# A helical minibinder against the exodeoxyribonuclease 7 small subunit

The starting design is a 92-residue minibinder that lays its first two helices against a helical surface of the exodeoxyribonuclease 7 small subunit. Every structure and outcome here reflects a computational prediction of the interface rather than a laboratory measurement.

Target sequence: MNMTENANTADVSGYSFEKAVAELESIVARLERGDVALDESIAIYERGEALKKHCETLLNAAEKRIEKIRLDRAGKPQGVEPLDGE

Starting binder sequence: SEEEEREAEGQRLIREAIRLFRRARRRGASPRMLLNAFIVLILVLLIFIEAGERGEDPEEEVLRVLREFERLASAGDVEAARRYVEEVRRRR

In silico complex, binder last:
Amino acid sequence: MNMTENANTADVSGYSFEKAVAELESIVARLERGDVALDESIAIYERGEALKKHCETLLNAAEKRIEKIRLDRAGKPQGVEPLDGE
Amino acid sequence: SEEEEREAEGQRLIREAIRLFRRARRRGASPRMLLNAFIVLILVLLIFIEAGERGEDPEEEVLRVLREFERLASAGDVEAARRYVEEVRRRR
Repeated sequence: MNMTENANTADVSGYSFEKAVAELESIVARLERGDVALDESIAIYERGEALKKHCETLLNAAEKRIEKIRLDRAGKPQGVEPLDGE
Repeated sequence: SEEEEREAEGQRLIREAIRLFRRARRRGASPRMLLNAFIVLILVLLIFIEAGERGEDPEEEVLRVLREFERLASAGDVEAARRYVEEVRRRR
């Protein structure tokens, strides 16, 4: 009612990691120019936090998938040059 | 003039945080370390915002954060960098 969802907290849940990083770099470029008012700095902080949380979610999911793949390959060694003892 | 010098110093410190982020990206830092560097930049912005609202000088705190993060990032210690960033964030 008294809050309109602004672009800073807009849905980032569909962002790829690459898209989220590109937006972070865009934010960095704006800050580097020094053309950001104090009120706009608060909005940038909120947007950056939303992007950060989304990136953490993507990284956590990716790490879980990588661990599953490593466990599968460790249980089925198929190297060209297998080690002794295994 | 004095106020202008303080604002110029604040802008310089923000640029140092930006350089840390861009240096990490240019060096091909792991995704986790790159995210940590971005979080440091965000925290520096927050420190400046809150200090400005309270009429405080954020310079020493910002320098401490930047120097400690740079040390951890240079060592490649992703877990220590993540813990430090979380600790700084928790204080805010």

Binder helix 1 sets Ile18 and Phe21 around target Val28, while its Arg22 and Arg25 pair with target Glu32 and Glu25. Helix 2 presents a long, mostly nonpolar face, from Pro31 beside target Leu59 to Ile49 beside target Leu38. From helix 4, Arg89 reaches target Glu49. This design is the first baseline, and a variant replaces the baseline only by ranking higher.

## 1. F21Y/R22F/F38N

The triple substitution F21Y/R22F/F38N lowers predicted affinity. In the baseline, binder Phe21 lies against target Glu25 and Val28, binder Arg22 pairs with target Glu32, and binder Phe38 covers target Leu24, Val28 and Gly48. The variant cannot be placed reliably on the target. Losing a salt bridge or putting an amide on a nonpolar patch could each be costly, but their effects cannot be separated here.

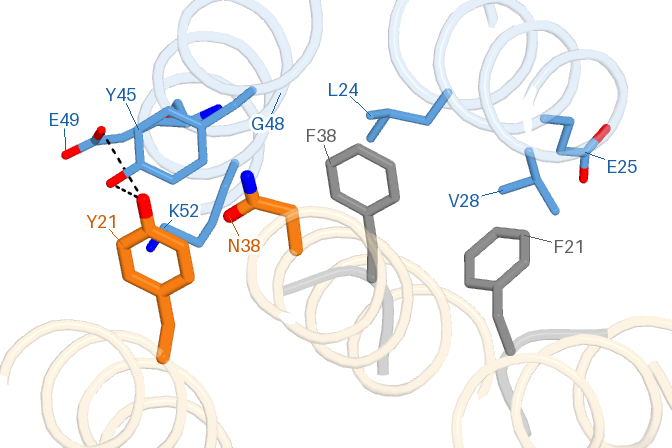
F38N and F21Y near target Leu24, Glu25, Val28 and Gly48, with old side chains in gray, new ones in orange and target residues in blue. The close-ups each come from a single predicted structure, whose polar contacts are dashed; the discussion ignores those that don't recur across predictions.

## 2. I42E

I42E is predicted to bind more weakly. Binder Ile42, midway along helix 2, rests against target Tyr45 and Gly48, whereas the glutamate variant has no dependable binding geometry. A carboxylate is probably expensive to bury against a ring and a glycine, especially near target Glu49.

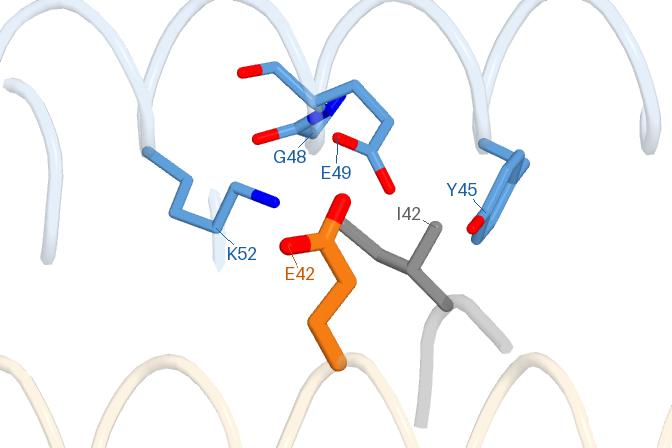
I42E beside target Tyr45, Gly48, Glu49 and Lys52.

## 3. I18N

With I18N, the design ranks lower. Binder Ile18 on helix 1 contacts target Val28, Leu31 and Glu32. The variant's placement is uncertain, but a small polar amide is plausibly a poor partner for the valine and leucine.

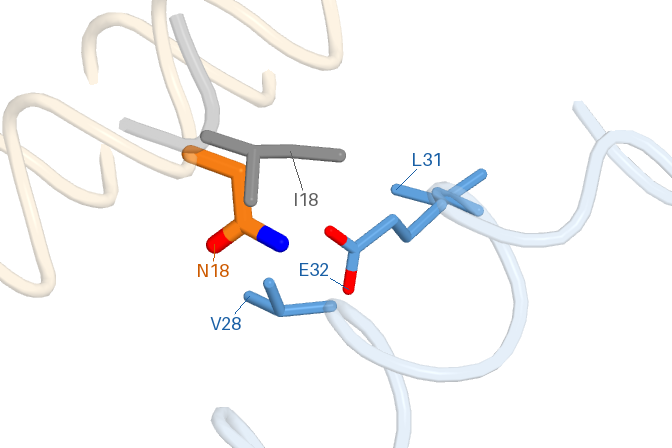
I18N laid onto the baseline pose, with target Val28, Leu31 and Glu32.

## 4. L35Y

Predicted affinity is lower for L35Y. Binder Leu35, early in helix 2, fits against target Cys55, Glu56 and Leu59. No convincing complex emerges with tyrosine, whose long, rigid side chain may not suit the space that leucine fills.

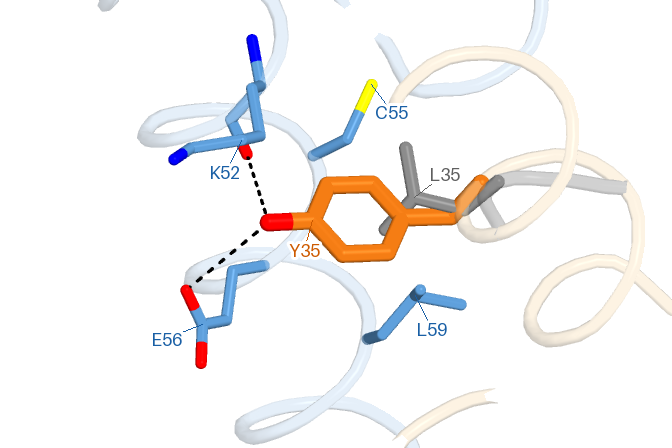
L35Y with target Lys52, Cys55, Glu56 and Leu59.

## 5. L35G

L35G ranks lower than the baseline. Glycine removes the side chain that meets target Cys55, Glu56 and Leu59, and the binder's position becomes unclear. Both lost nonpolar contact and a more flexible helix could contribute.

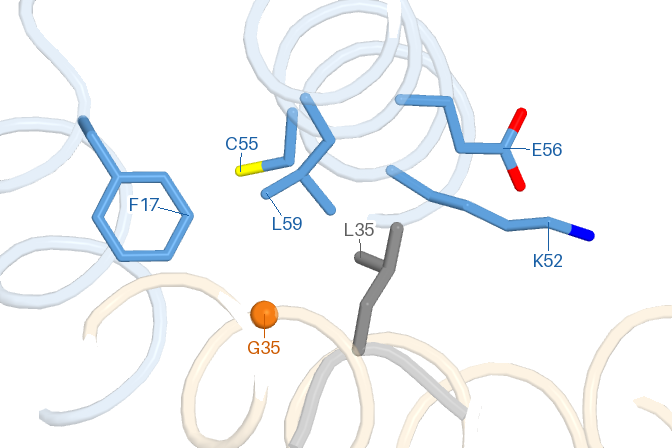
L35G near target Phe17, Cys55, Glu56 and Leu59.

## 6. R22L/R32H/L41F

The variant R22L/R32H/L41F is expected to bind more weakly. In the baseline, binder Arg22 and Arg32 form salt bridges to target Glu32 and Glu63, and binder Leu41 touches target Leu31. The new contacts cannot be assigned with confidence. Removing two positive charges from an acidic surface is a reasonable explanation, though crowding by the phenylalanine is also possible.

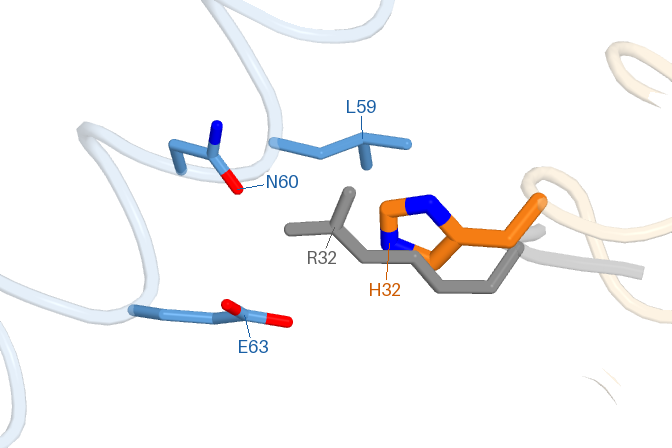
R32H with target Leu59, Asn60 and Glu63.

## 7. F38I

F38I gives a lower predicted affinity. The ring of binder Phe38 spans target Leu24, Val28 and Gly48, and without it the complex is poorly defined. Isoleucine is also hydrophobic, which suggests that reach and shape matter here.

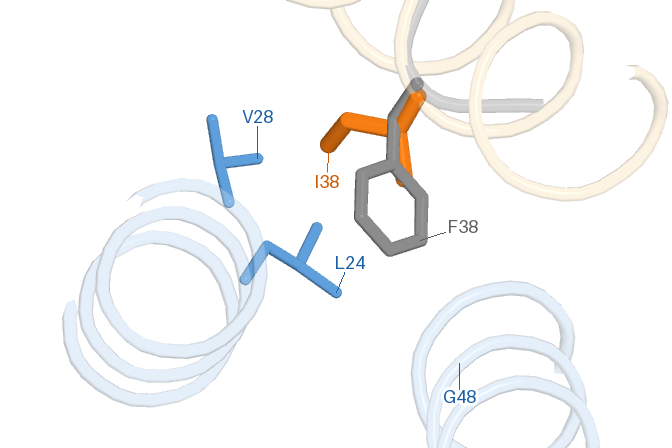
F38I laid onto the baseline pose, with target Leu24, Val28 and Gly48.

## 8. R32L

The substitution R32L ranks lower. Binder Arg32 lies along target Leu59, hydrogen-bonds to target Asn60 and pairs with target Glu63. The variant yields no trustworthy arrangement. Leucine could in principle supply the nonpolar contact, but neither polar one.

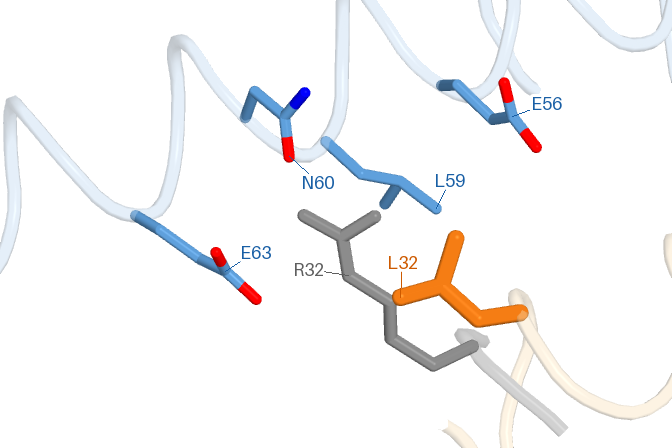
R32L beside target Glu56, Leu59, Asn60 and Glu63.

## 9. I18R

Weaker binding is predicted for I18R. Arginine might seem a partner for target Glu32, but the variant finds no well-defined position. As with asparagine, the likely cost is the loss of binder Ile18's compact nonpolar contact around target Val28.

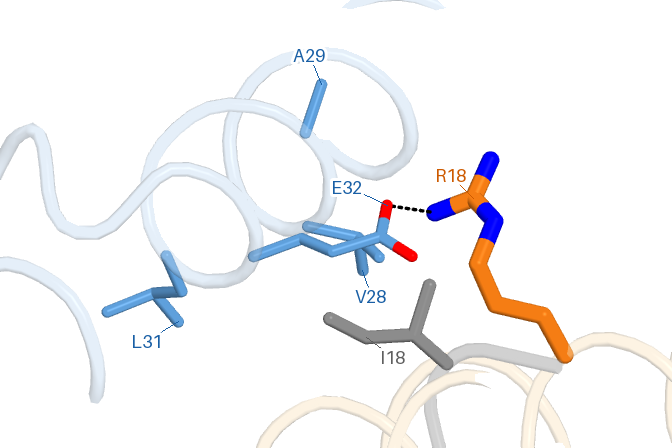
I18R with target Val28, Ala29, Leu31 and Glu32.

## 10. L35R

L35R lowers predicted affinity. Although target Glu56 offers an opposite charge, no reliable contacts replace those of binder Leu35. With tyrosine and glycine also ranking lower, the patch around target Cys55 appears to prefer a medium-sized aliphatic group.

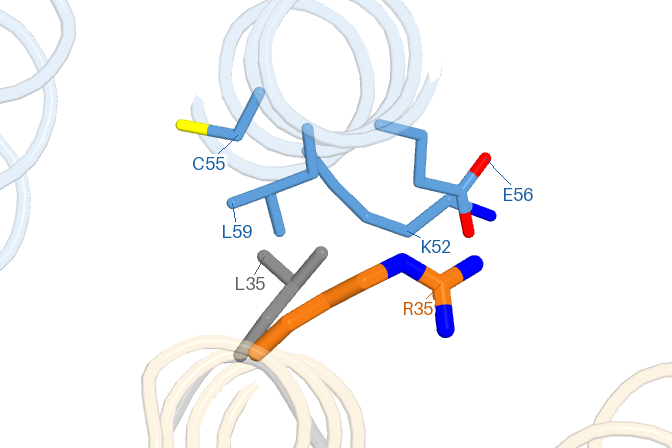
L35R laid onto the baseline pose, with target Lys52, Cys55, Glu56 and Leu59.

## 11. R89K

R89K leaves predicted affinity essentially unchanged. Lysine on binder helix 4 keeps the salt bridge to target Glu49 and remains near the like charge of target Lys52, so the two cations seem interchangeable. Elsewhere, binder Ile49 loses contact with target Ser41 and Ile42 at no evident cost. The baseline keeps Arg89.

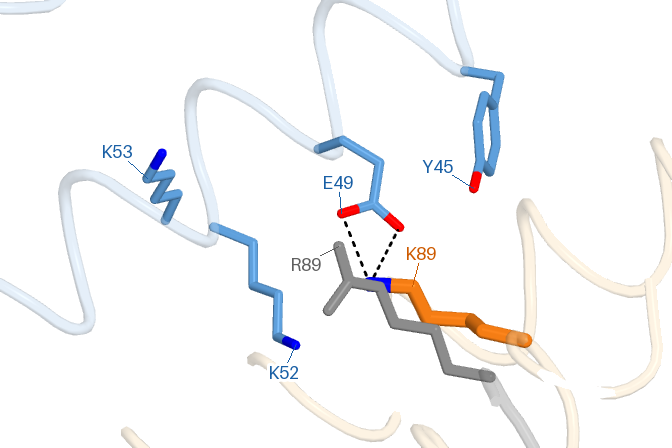
R89K near target Tyr45, Glu49, Lys52 and Lys53.

## 12. I42L

I42L is predicted to bind far more tightly. Binder Leu42 retains the contacts with target Tyr45 and Gly48 and extends to target Glu49, while binder Leu34 gains contact with target Val21. Leucine branches one carbon farther from the backbone than isoleucine and is better suited to helices. Either property may let helix 2 seat more closely, without the charge that glutamate brings. I42L enters the baseline.

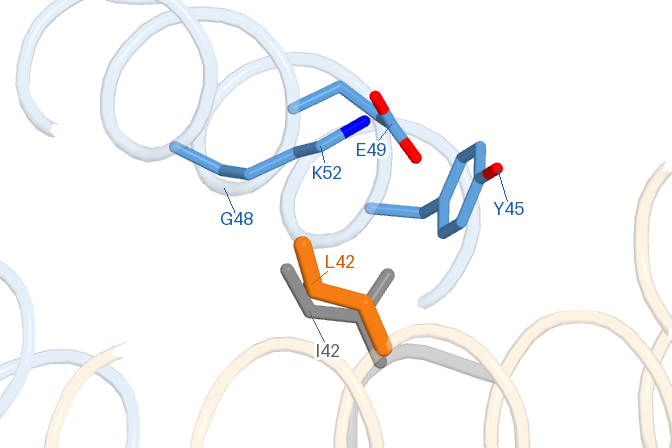
I42L beside target Tyr45, Gly48, Glu49 and Lys52.

## 13. R32Y

Against the new baseline, R32Y ranks far lower. Binder Tyr32 touches target Glu56, Leu59 and Glu63 and hydrogen-bonds to the backbone of target Asn60, but the salt bridge is gone. Binder Pro31, Leu34 and Leu35 also lose their respective contacts with target Phe17, Val21 and Leu59. Together with R32L, this suggests that arginine's charge helps secure this end of helix 2.

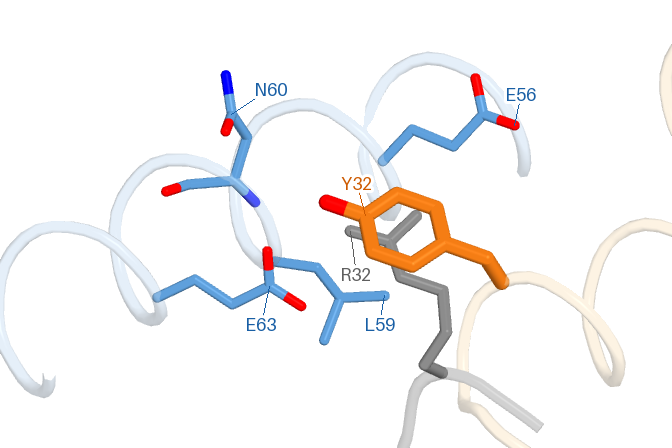
R32Y with target Glu56, Leu59, Asn60 and Glu63.

## 14. I18V/F21Y/L46F

Predicted affinity is higher with I18V/F21Y/L46F. Binder Val18 gives up target Leu31 but stays against target Val28 and Glu32. Binder Tyr21 keeps the phenylalanine's contacts, reaches target Leu24 and adds a hydrogen bond to target Glu25. Binder Phe46 meets target Tyr45 as leucine does, now with an aromatic ring.

Elsewhere, binder Leu41 gains target Val28, while binder Pro31 and Leu34 part from target Phe17 and Val21. The hydrogen bond is an attractive explanation, but F21Y also occurs in the lower-ranking first variant and is never tested alone. All three substitutions are carried forward.

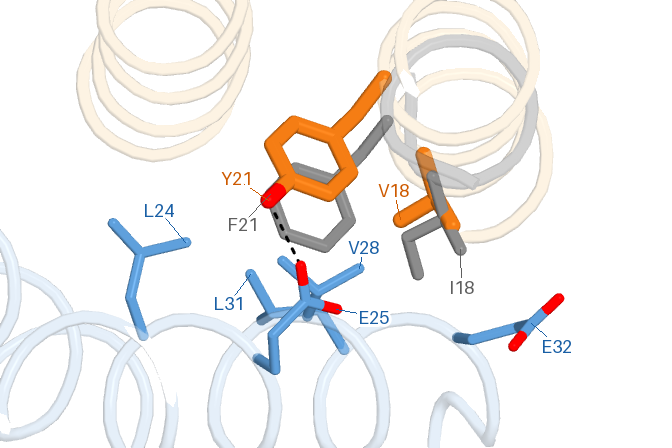
I18V and F21Y with target Leu24, Glu25, Val28, Leu31 and Glu32.

## 15. F38I

Repeated on this baseline, F38I is predicted to bind far more weakly. Binder Phe38 here contacts target Leu24, Ile27, Val28, Gly48 and Lys52, of which isoleucine reaches only Leu24. Binder Tyr21 also loses its packing with target Leu24 and Val28, as does binder Arg25 with target Glu25. The ring apparently fills the room beside the glycine and helps seat helix 1 as well.

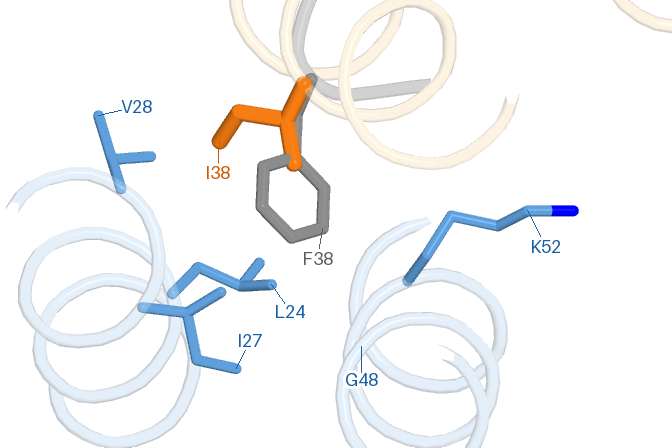
F38I among target Leu24, Ile27, Val28, Gly48 and Lys52.

## 16. I39G

I39G ranks higher and becomes the baseline. Binder Ile39 on helix 2 leans on target Lys52, which glycine only grazes. Binder Leu35 and Leu45 lose contact with target Leu59 and Ile44, respectively, and binder Arg89 no longer lies near target Lys52. Relief of crowding or charge repulsion is possible, but the contacts do not clearly explain the gain.

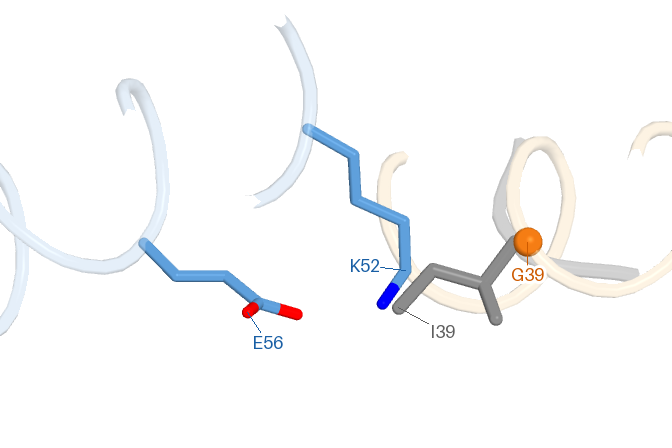
I39G near target Lys52 and Glu56.

## 17. R15H/I49T/E86N

R15H/I49T/E86N ranks about level with the baseline and is not retained. Binder Arg15 hydrogen-bonds to the backbone of target Glu32 and Arg33, whereas histidine bonds to and rests against the glutamate alone. Binder Thr49 preserves the contacts with target Leu38, Ser41 and Ile42. Binder Asn86 removes a negative charge near target Glu56 and only brushes target Lys52, while binder Leu45 regains target Ile44. Small gains and losses may cancel, or each may be negligible.

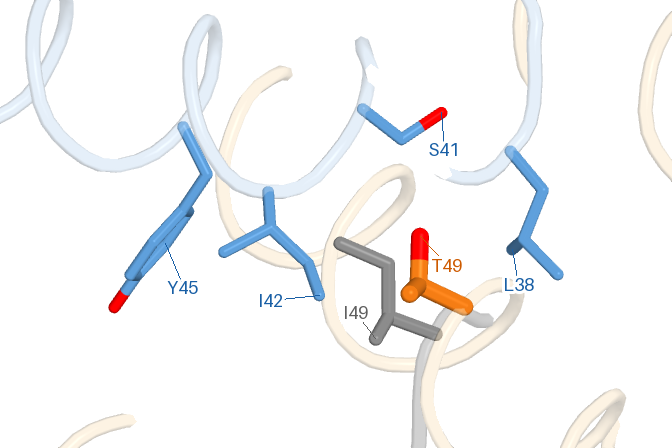
I49T with target Leu38, Ser41, Ile42 and Tyr45.

## The resulting design and the target's preferences

The best design is variant 16, which carries I18V/F21Y/I39G/I42L/L46F. It ranks far higher than the start, and its interface is predicted with confidence.

Final binder sequence: SEEEEREAEGQRLIREAVRLYRRARRRGASPRMLLNAFGVLLLVLFIFIEAGERGEDPEEEVLRVLREFERLASAGDVEAARRYVEEVRRRR

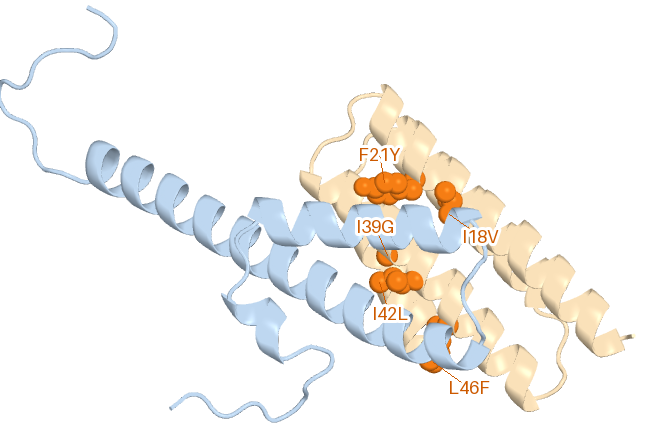
The whole final complex, with the target in pale blue, the binder in pale orange and side chains that differ from the start as orange spheres.

The predictions favor a nonpolar face on binder helix 2. It centers on Phe38, whose ring reaches from target Leu24 to Gly48, and on binder Leu42 against target Tyr45. Binder Leu35 covers target Cys55, and binder Leu41, Leu45 and Phe46 continue the face over target Leu31 and Tyr45. At binder position 39, glycine is preferred to isoleucine. On helix 1, the favored combination is a compact aliphatic residue at 18 and an aromatic one at 21, both against target Val28.

Around this core, the best design pairs binder Arg22, Arg25 and Arg32 with target Glu32, Glu25 and Glu63, and the evidence is most direct for Arg32. The predictions disfavor polar or charged residues at binder positions 18 and 42, a shorter side chain in place of the ring at 38, much larger or smaller residues at 35, and loss of the positive charge at 32.